The starting design was a minibinder of 84 residues, modelled against a DUF111 family protein from Actinomycetota, or possibly one domain of it.

Target sequence: MVVIDVAPYDEAPMSERTTRTQIEANVDDLDPRIWPRVIEQLLAVGADDAWITPIVMKKGRPAFTLGVLCGDGVIDDVRRVIFTETSSIGLRETIVTKHALPRSFTSVDVEGHPIAIKRANFDGTEVNRSVEWDDVVRVADALGMSANDVLVAALQAGREQQA

Starting binder sequence: GKRWVISFSDENGDVFMRADIDRQGDYFILQVFDLEPGPNHVAELRVDAKGMSDDEVIQWVIDLVLRLIADPELKREFFERYPR

Backbone model:
């Protein structure tokens, strides 16, 4: 069932509330070179975020806590990645409330290639602008330019678009 | 212009889609936000509203987003067609 709420813009919530699950697993026996692939796989199945935190476990063992933030729609896939791609046989889950600012995108052109600018709003005011990094990398590869040179060009184009 | 926000949530109160309307007389700017897991997606388009009341505009947008909710392939195509 879908609940629909209509409000004048100035009466709308300043941020959007969503429910997410945070999953944690402590892992002390995985080859550390594997972690980048595990994180990549978690993001690929739709997790909001994935990370590792260095820890020291019992008996002085260096280890990592794997953290994953995800919604209910992908949680089974996330659990599957953890149990199949890491050595963990257990995990713990916490329900969290996530608040995010409303976001929009605009596009700028760098040498014929579009790059998205993400804009975030708080209380009707734009409080953040950022260049979509994946677009910067894609365009840098296509043009044979450094990612930094593409980033600078995109920021300049974004400022001109605002003028 | 005249501006409204339409939030689409599940029974737990989790908003999973949002539409922002900015009406400029005979047209409005519509932004639709897909808030489900993964990268947030925004579509932006200009919609002709000549002869429509504000209530008709709001209902038109509600009907559109409900179709996107009901048809994941249509939703995917919509966000690909109207990037912003």
């Amino acid at each position: 069932m879908v609940v629909i709420d209509v409000a004048p813009y100035d009466e709308a919530p300043m941020s959007e509330r969503t429910t997410r699950t945070q999953i944690e697993a402590n892992v002390d026996d995985l080859d550390p070179r594997i972690w980048p692939r595990v994180i990549e796989q978690l993001l690929a199945v739709g997790a909001d975020d994935a990370w590792i935190t260095p820890i020291v476990m019992k008996k002085g063992r260096p280890a990592f806590t794997l953290g994953v933030l995800c919604g209910d729609g992908v949680i089974d896939d996330v659990r599957r990645v953890i149990f199949t791609e890491t050595s963990s046989i257990g995990l713990r889950e916490t329900i969290v409330t996530k608040h995010a600012l409303p976001r929009s995108f605009t596009s700028v052109d760098v040498e014929g290639h579009p790059i998205a600018i993400k804009r975030a709003n708080f209380d009707g005011t734009e409080v953040n602008r950022s260049v979509e990094w994946d677009d910067v990398v894609r365009v840098a590869d296509a043009l044979g330019m450094s990612a930094n040179d593409v980033l600078v060009a995109a920021l300049q184009a974004g400022r001109e678009q605002q003028a | 212009g005249k501006r409204w926000v339409i939030s689409f949530s599940d029974e737990n109160g989790d908003v999973f889609m949002r539409a922002d309307i900015d009406r400029q007389g005979d047209y409005f700017i519509l932004q639709v936000f897909d808030l489900e897991p993964g990268p947030n997606h925004v579509a932006e388009l200009r919609v002709d509203a000549k002869g429509m009341s504000d209530d008709e505009v709001i209902q038109w947008v509600i009907d559109l987003v409900l179709r996107l909710i009901a048809d994941p392939e249509l939703k995917r195509e919509f966000f690909e067609r109207y990037p912003r």

The binder's first strand paired with the target's N-terminal strand through backbone hydrogen bonds, while its first helix covered target V2, I4 and V6. Binder D14 and R18 formed salt bridges with target R17 and E16, respectively, and binder V42 and R84 lay against target F105. All structures and outcomes came from computational predictions, and none was measured.

## Mutant 1

F8Y, D20S and L66G together were predicted to impair binding. No reliable placement of the binder emerged. Binder F8 and L66 had both covered target I4, whereas D20 had only grazed the target. Glycine removes a hydrophobic side chain and tends to weaken helices, making L66G a plausible cause.

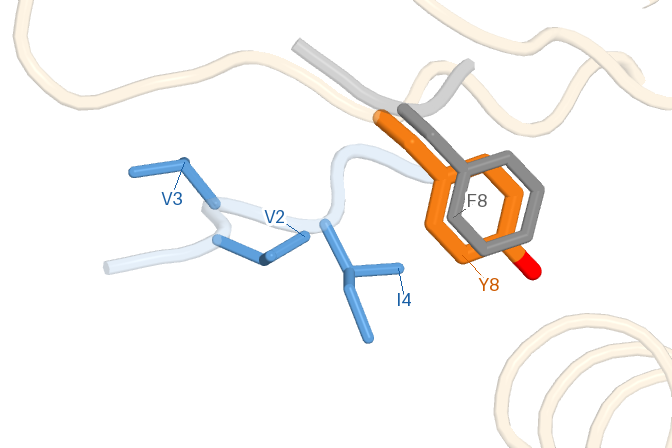
F8Y near target V2, V3 and I4, with the old side chain gray, the new one orange and target residues blue. Each close-up shows one of several predicted models, with close polar atoms joined by dashes; the discussion ignores those that don't recur across predictions.

## Mutant 2

S7R with D20N was predicted to be neutral. Binder R7 kept its backbone bond to target D5 and added a salt bridge with target E16, while N20 bonded to the backbone of target R103. Losses elsewhere, including binder L35 against target E16, may have offset these gains.

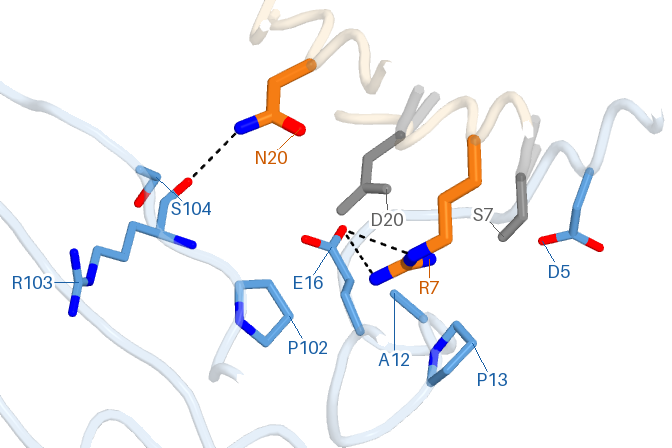
S7R and D20N with target D5, P13, E16 and R103.

## Mutant 3

E36D and V42D were predicted to be tolerated. The shorter loop residue D36 lost a marginal contact with target R20. On the fourth strand, D42 still reached target F105 but not S104, suggesting little need for a hydrophobic side chain there.

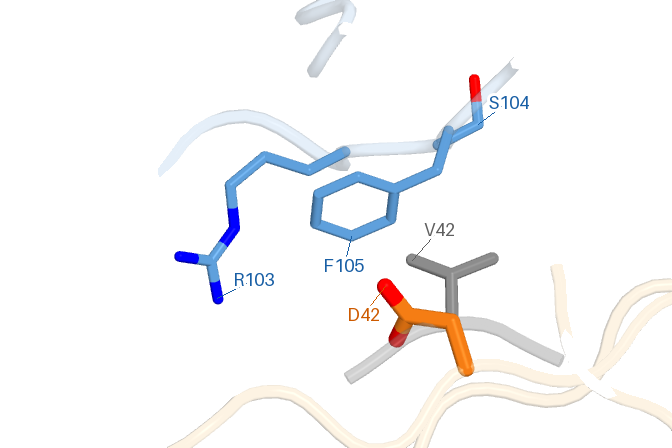
V42D beside target R103, S104 and F105.

## Mutant 4

F8Y, D10T and E36A left predicted binding about the same. Binder Y8 covered target V2 and I4 as phenylalanine had, and the two loop positions stayed peripheral. Tyrosine could evidently fit, which pointed toward the other edits in mutant 1.

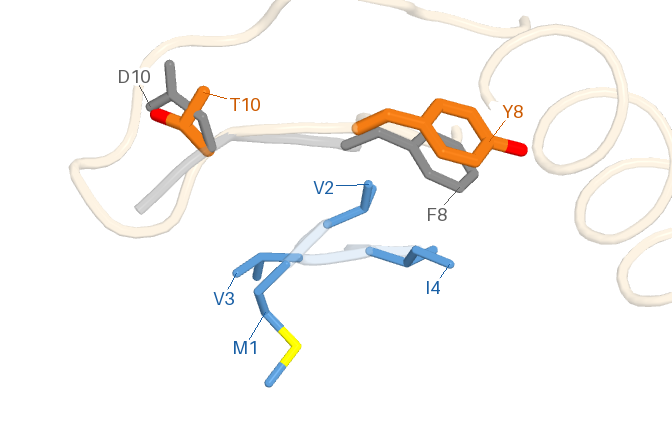
F8Y and D10T with target M1, V2, V3 and I4.

## Mutant 5

F16V with P37R was predicted to improve binding. Binder V16 gave up contact with target V2, but the long R37 side chain reached from its loop to target V74 and bonded to the backbone of target G73. Binder R18 also gained a bond to the target R103 backbone. Neither edit was tested alone, and both were carried forward.

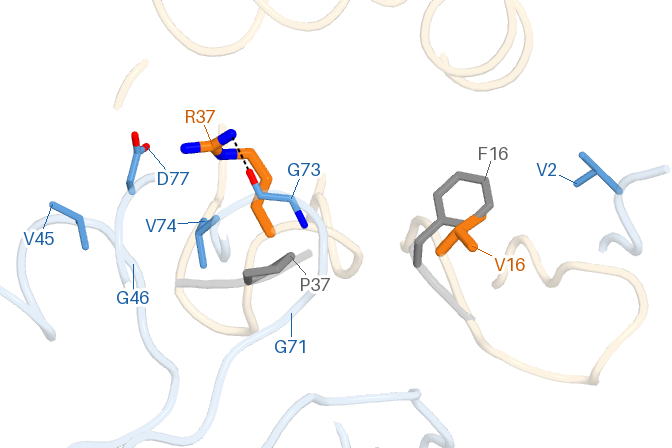
P37R and F16V with target V2, G73 and V74.

## Mutant 6

With S9V, V15Y and D20N, predicted binding was stronger than for the best design so far. Binder Y15 retained the backbone bond to target R17 and spread its ring across target P13, E16 and R17, where valine had covered only E16. Binder N20 bonded to the target R103 backbone, and V9, a good strand former, stayed paired with target V3. These features may have outweighed the loss of binder R37's hydrogen bond. All three edits were kept.

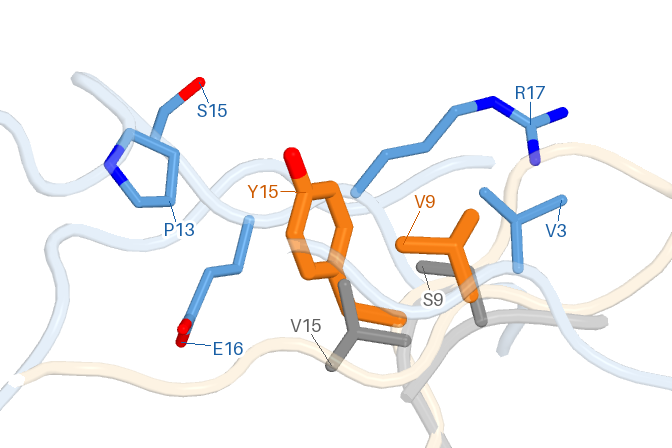
V15Y and S9V with target V3, P13, E16 and R17.

## Mutant 7

R3I, D14Y and Y15E were predicted to be severely damaging. The complex could not be modelled with confidence. Binder D14 had supplied a salt bridge to target R17 and hydrogen bonds to target T19. Losing that carboxylate, and replacing the Y15 ring with an acid near target E16, could both have contributed.

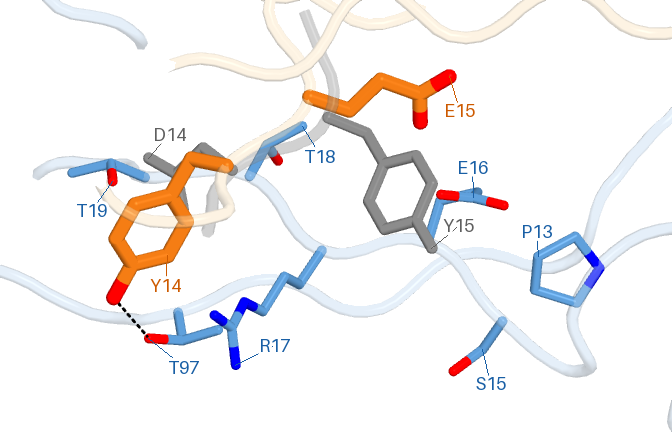
D14Y and Y15E with target P13, E16, R17 and T19.

## Mutant 8

V16I and Q31E were predicted to have little effect. Binder I16, like valine, only brushed target V2. On the third strand, the similarly shaped E31 preserved glutamine's contact with target F105 and the hydrogen bond to its backbone.

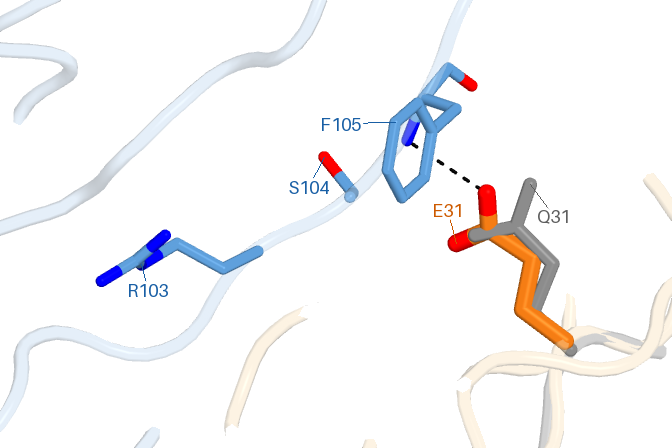
Q31E beside target R103, S104 and F105.

## Mutant 9

S7T with V9S was predicted to destabilize the complex. Both binder positions kept their backbone bonds, to target D5 and V3, and T7 added contact with target P13. The contacts did not explain the decline, although serine's lower strand propensity at position 9 may have mattered.

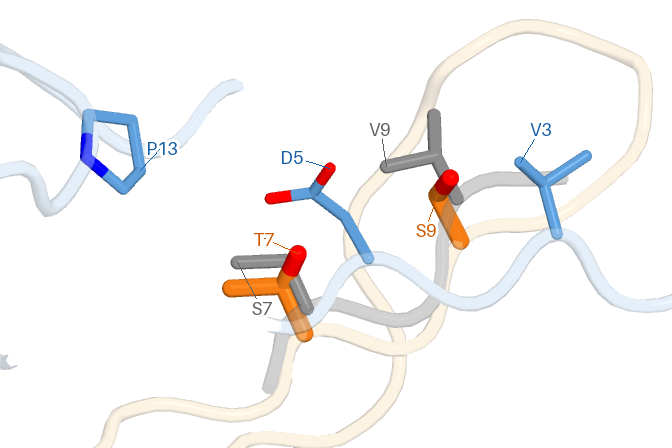
S7T and V9S with target V3, D5 and P13.

## Mutant 10

For I58V and I62W, predicted binding was far weaker. No dependable binding arrangement was found. These helix isoleucines had rested against target V6 and I4, respectively, so shrinking one and greatly enlarging the other probably spoiled a close hydrophobic fit.

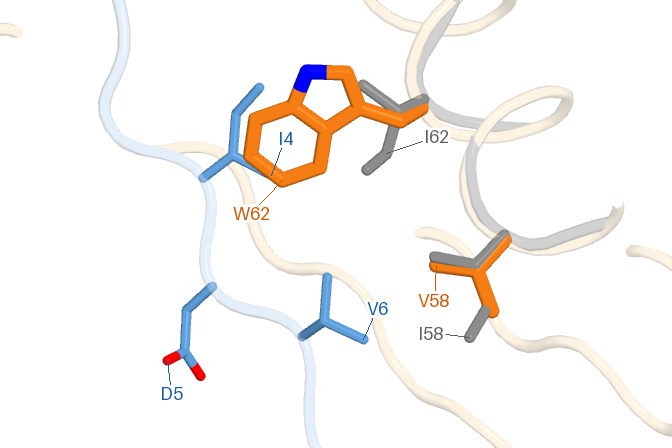
I62W and I58V, laid onto the earlier design's pose, with target I4, D5 and V6.

## Mutant 11

Y15V and Q31V were predicted to be strongly deleterious. Binder V15 kept its backbone bond but no longer covered target P13 and R17. Binder V31, short and nonpolar, lost both its contact and its hydrogen bond with target F105. Binder N20 and F33 also disengaged from target R103, suggesting a wider loosening.

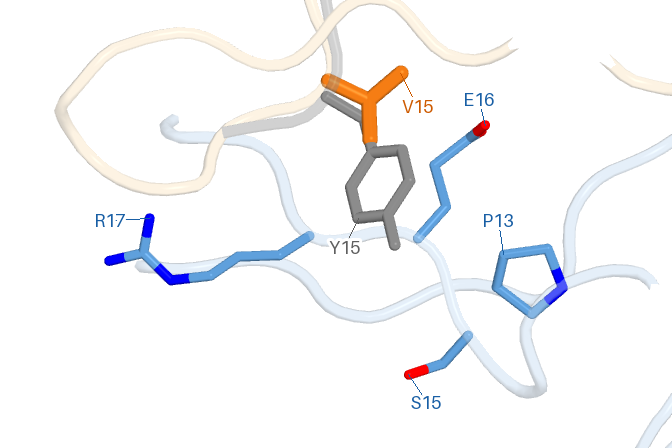
Y15V with target P13, S15, E16 and R17.

## Mutant 12

R3Y with I6L was predicted to impair binding greatly. The binder's position became uncertain. Binder R3 had paired with target Y9, and I6 had contacted target V6. A bulky ring at position 3 or the loss of strand-favoring β-branching at position 6 may have disturbed the pairing.

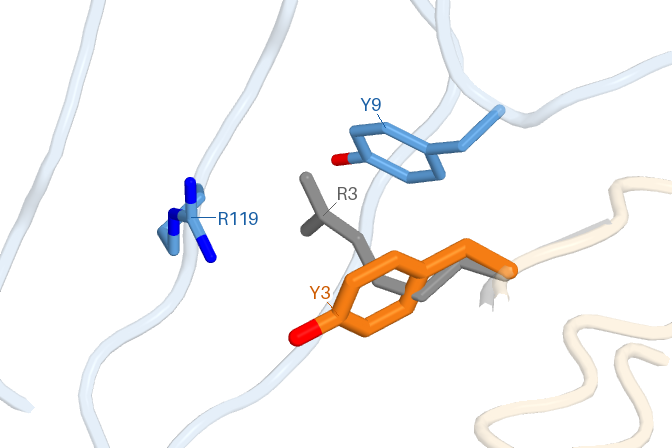
R3Y, laid onto the earlier design's pose, with target Y9 and R119.

## Mutant 13

E11Y, Q31K and P39L were predicted to destabilize the complex sharply. No credible docked structure resulted. The original binder residues had met target M1, F105, and A100 with R103, respectively. Losing proline may have loosened its loop, and lysine brought positive charge toward the target R103 region, but the effects could not be separated.

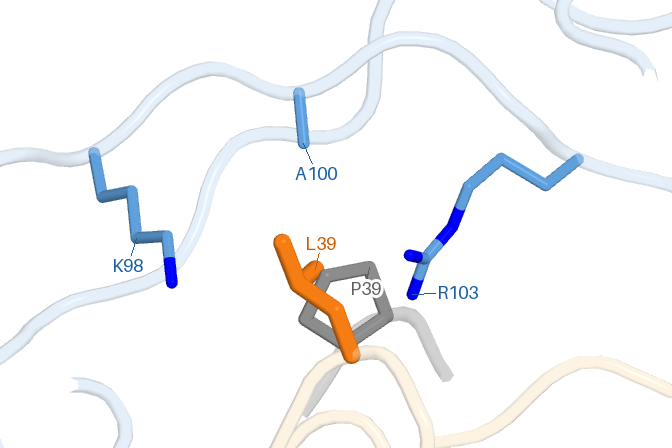
P39L with target K98, A100 and R103.

## Mutant 14

F8I with D14S made predicted binding much weaker. Again, the binder could not be placed reliably. Isoleucine removed the ring beside target I4, and serine could not form a salt bridge with target R17. Together with mutant 7, this suggested a need for D14, though it was never changed alone.

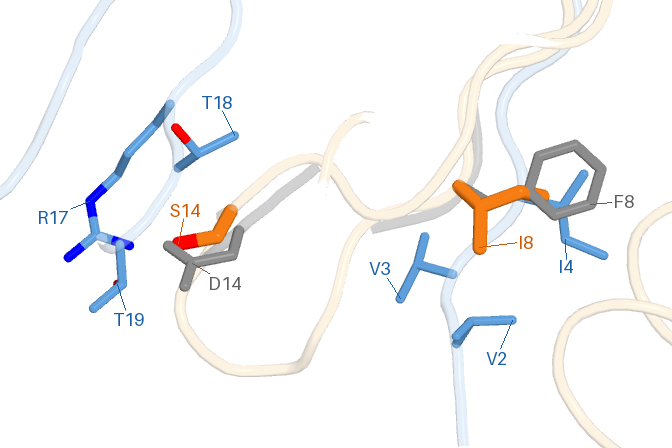
D14S and F8I, laid onto the earlier design's pose, with target I4, R17 and T19.

## Mutant 15

Q31E and R84K were predicted to be deleterious. Binder K84, at the C-terminus, still touched target F105 but lost arginine's salt bridge with target E132, while E31 largely withdrew from F105. Because Q31E had been tolerated in mutant 8, loss of arginine's longer reach was the likelier cause.

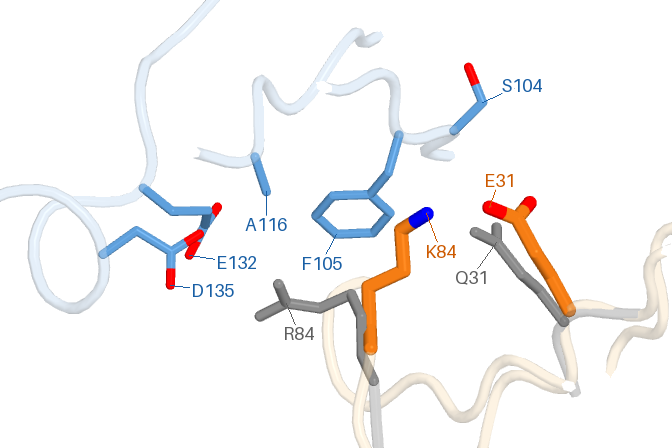
R84K and Q31E with target F105, E132 and D135.

## Mutant 16

R3Q with E44V was predicted to be advantageous. Binder Q3 kept the backbone bond and contact with target Y9 while removing a positive charge near target R119, which probably relieved repulsion. Position 44 had no persistent target contact before or after, though valine may have steadied the binder's fourth strand. Both edits were kept.

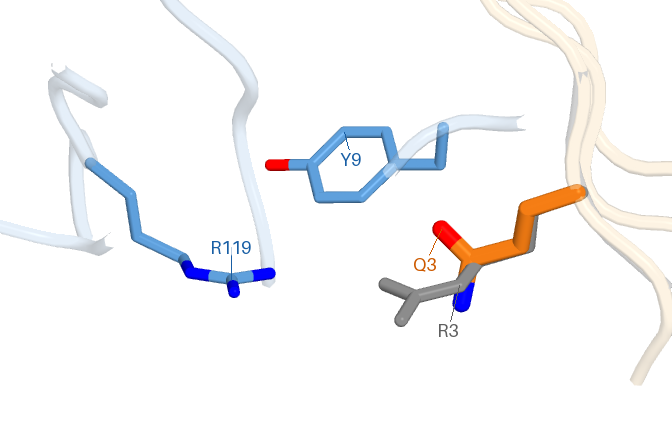
R3Q with target Y9 and R119.

Mutant 16 was the best design overall, carrying R3Q, S9V, V15Y, F16V, D20N, P37R and E44V. Its interface was modelled confidently, and its predicted binding was far stronger than that of the starting design.

Final binder sequence: GKQWVISFVDENGDYVMRANIDRQGDYFILQVFDLERGPNHVAVLRVDAKGMSDDEVIQWVIDLVLRLIADPELKREFFERYPR

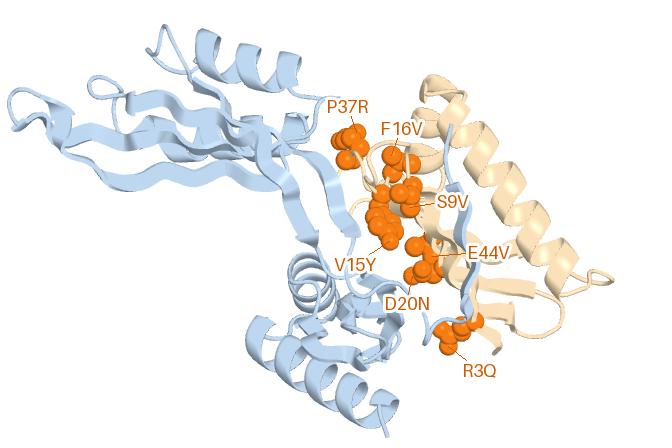
The final complex, with the target pale blue, the binder pale orange and side chains differing from the start as orange spheres.

The predictions favored a binder that paired with the target strand from V3 to Y9 and covered target V2, I4 and V6 with closely fitting hydrophobic groups: binder I6, I58, I62, L66, I69 and an aromatic residue at position 8. They also favored valine at binder position 9, and a neutral glutamine at position 3 near target R119.

Around target P13 to T19, the preferred binder residues were an acid at position 14 and tyrosine at 15, with R18 facing target E16. Target R103 and F105 were best served by binder N20, P39 and a long polar side chain at 31, with R84 reaching target E132 and D135. Binder positions 10, 36 and 42 accepted the changes tried.

Since every mutant combined edits, these preferences remain inferences. The predictions argued against glycine or tryptophan in the contacting helix, isoleucine or tyrosine at position 3, removal of the D14 charge or Y15 ring, valine or lysine at 31, and lysine at 84.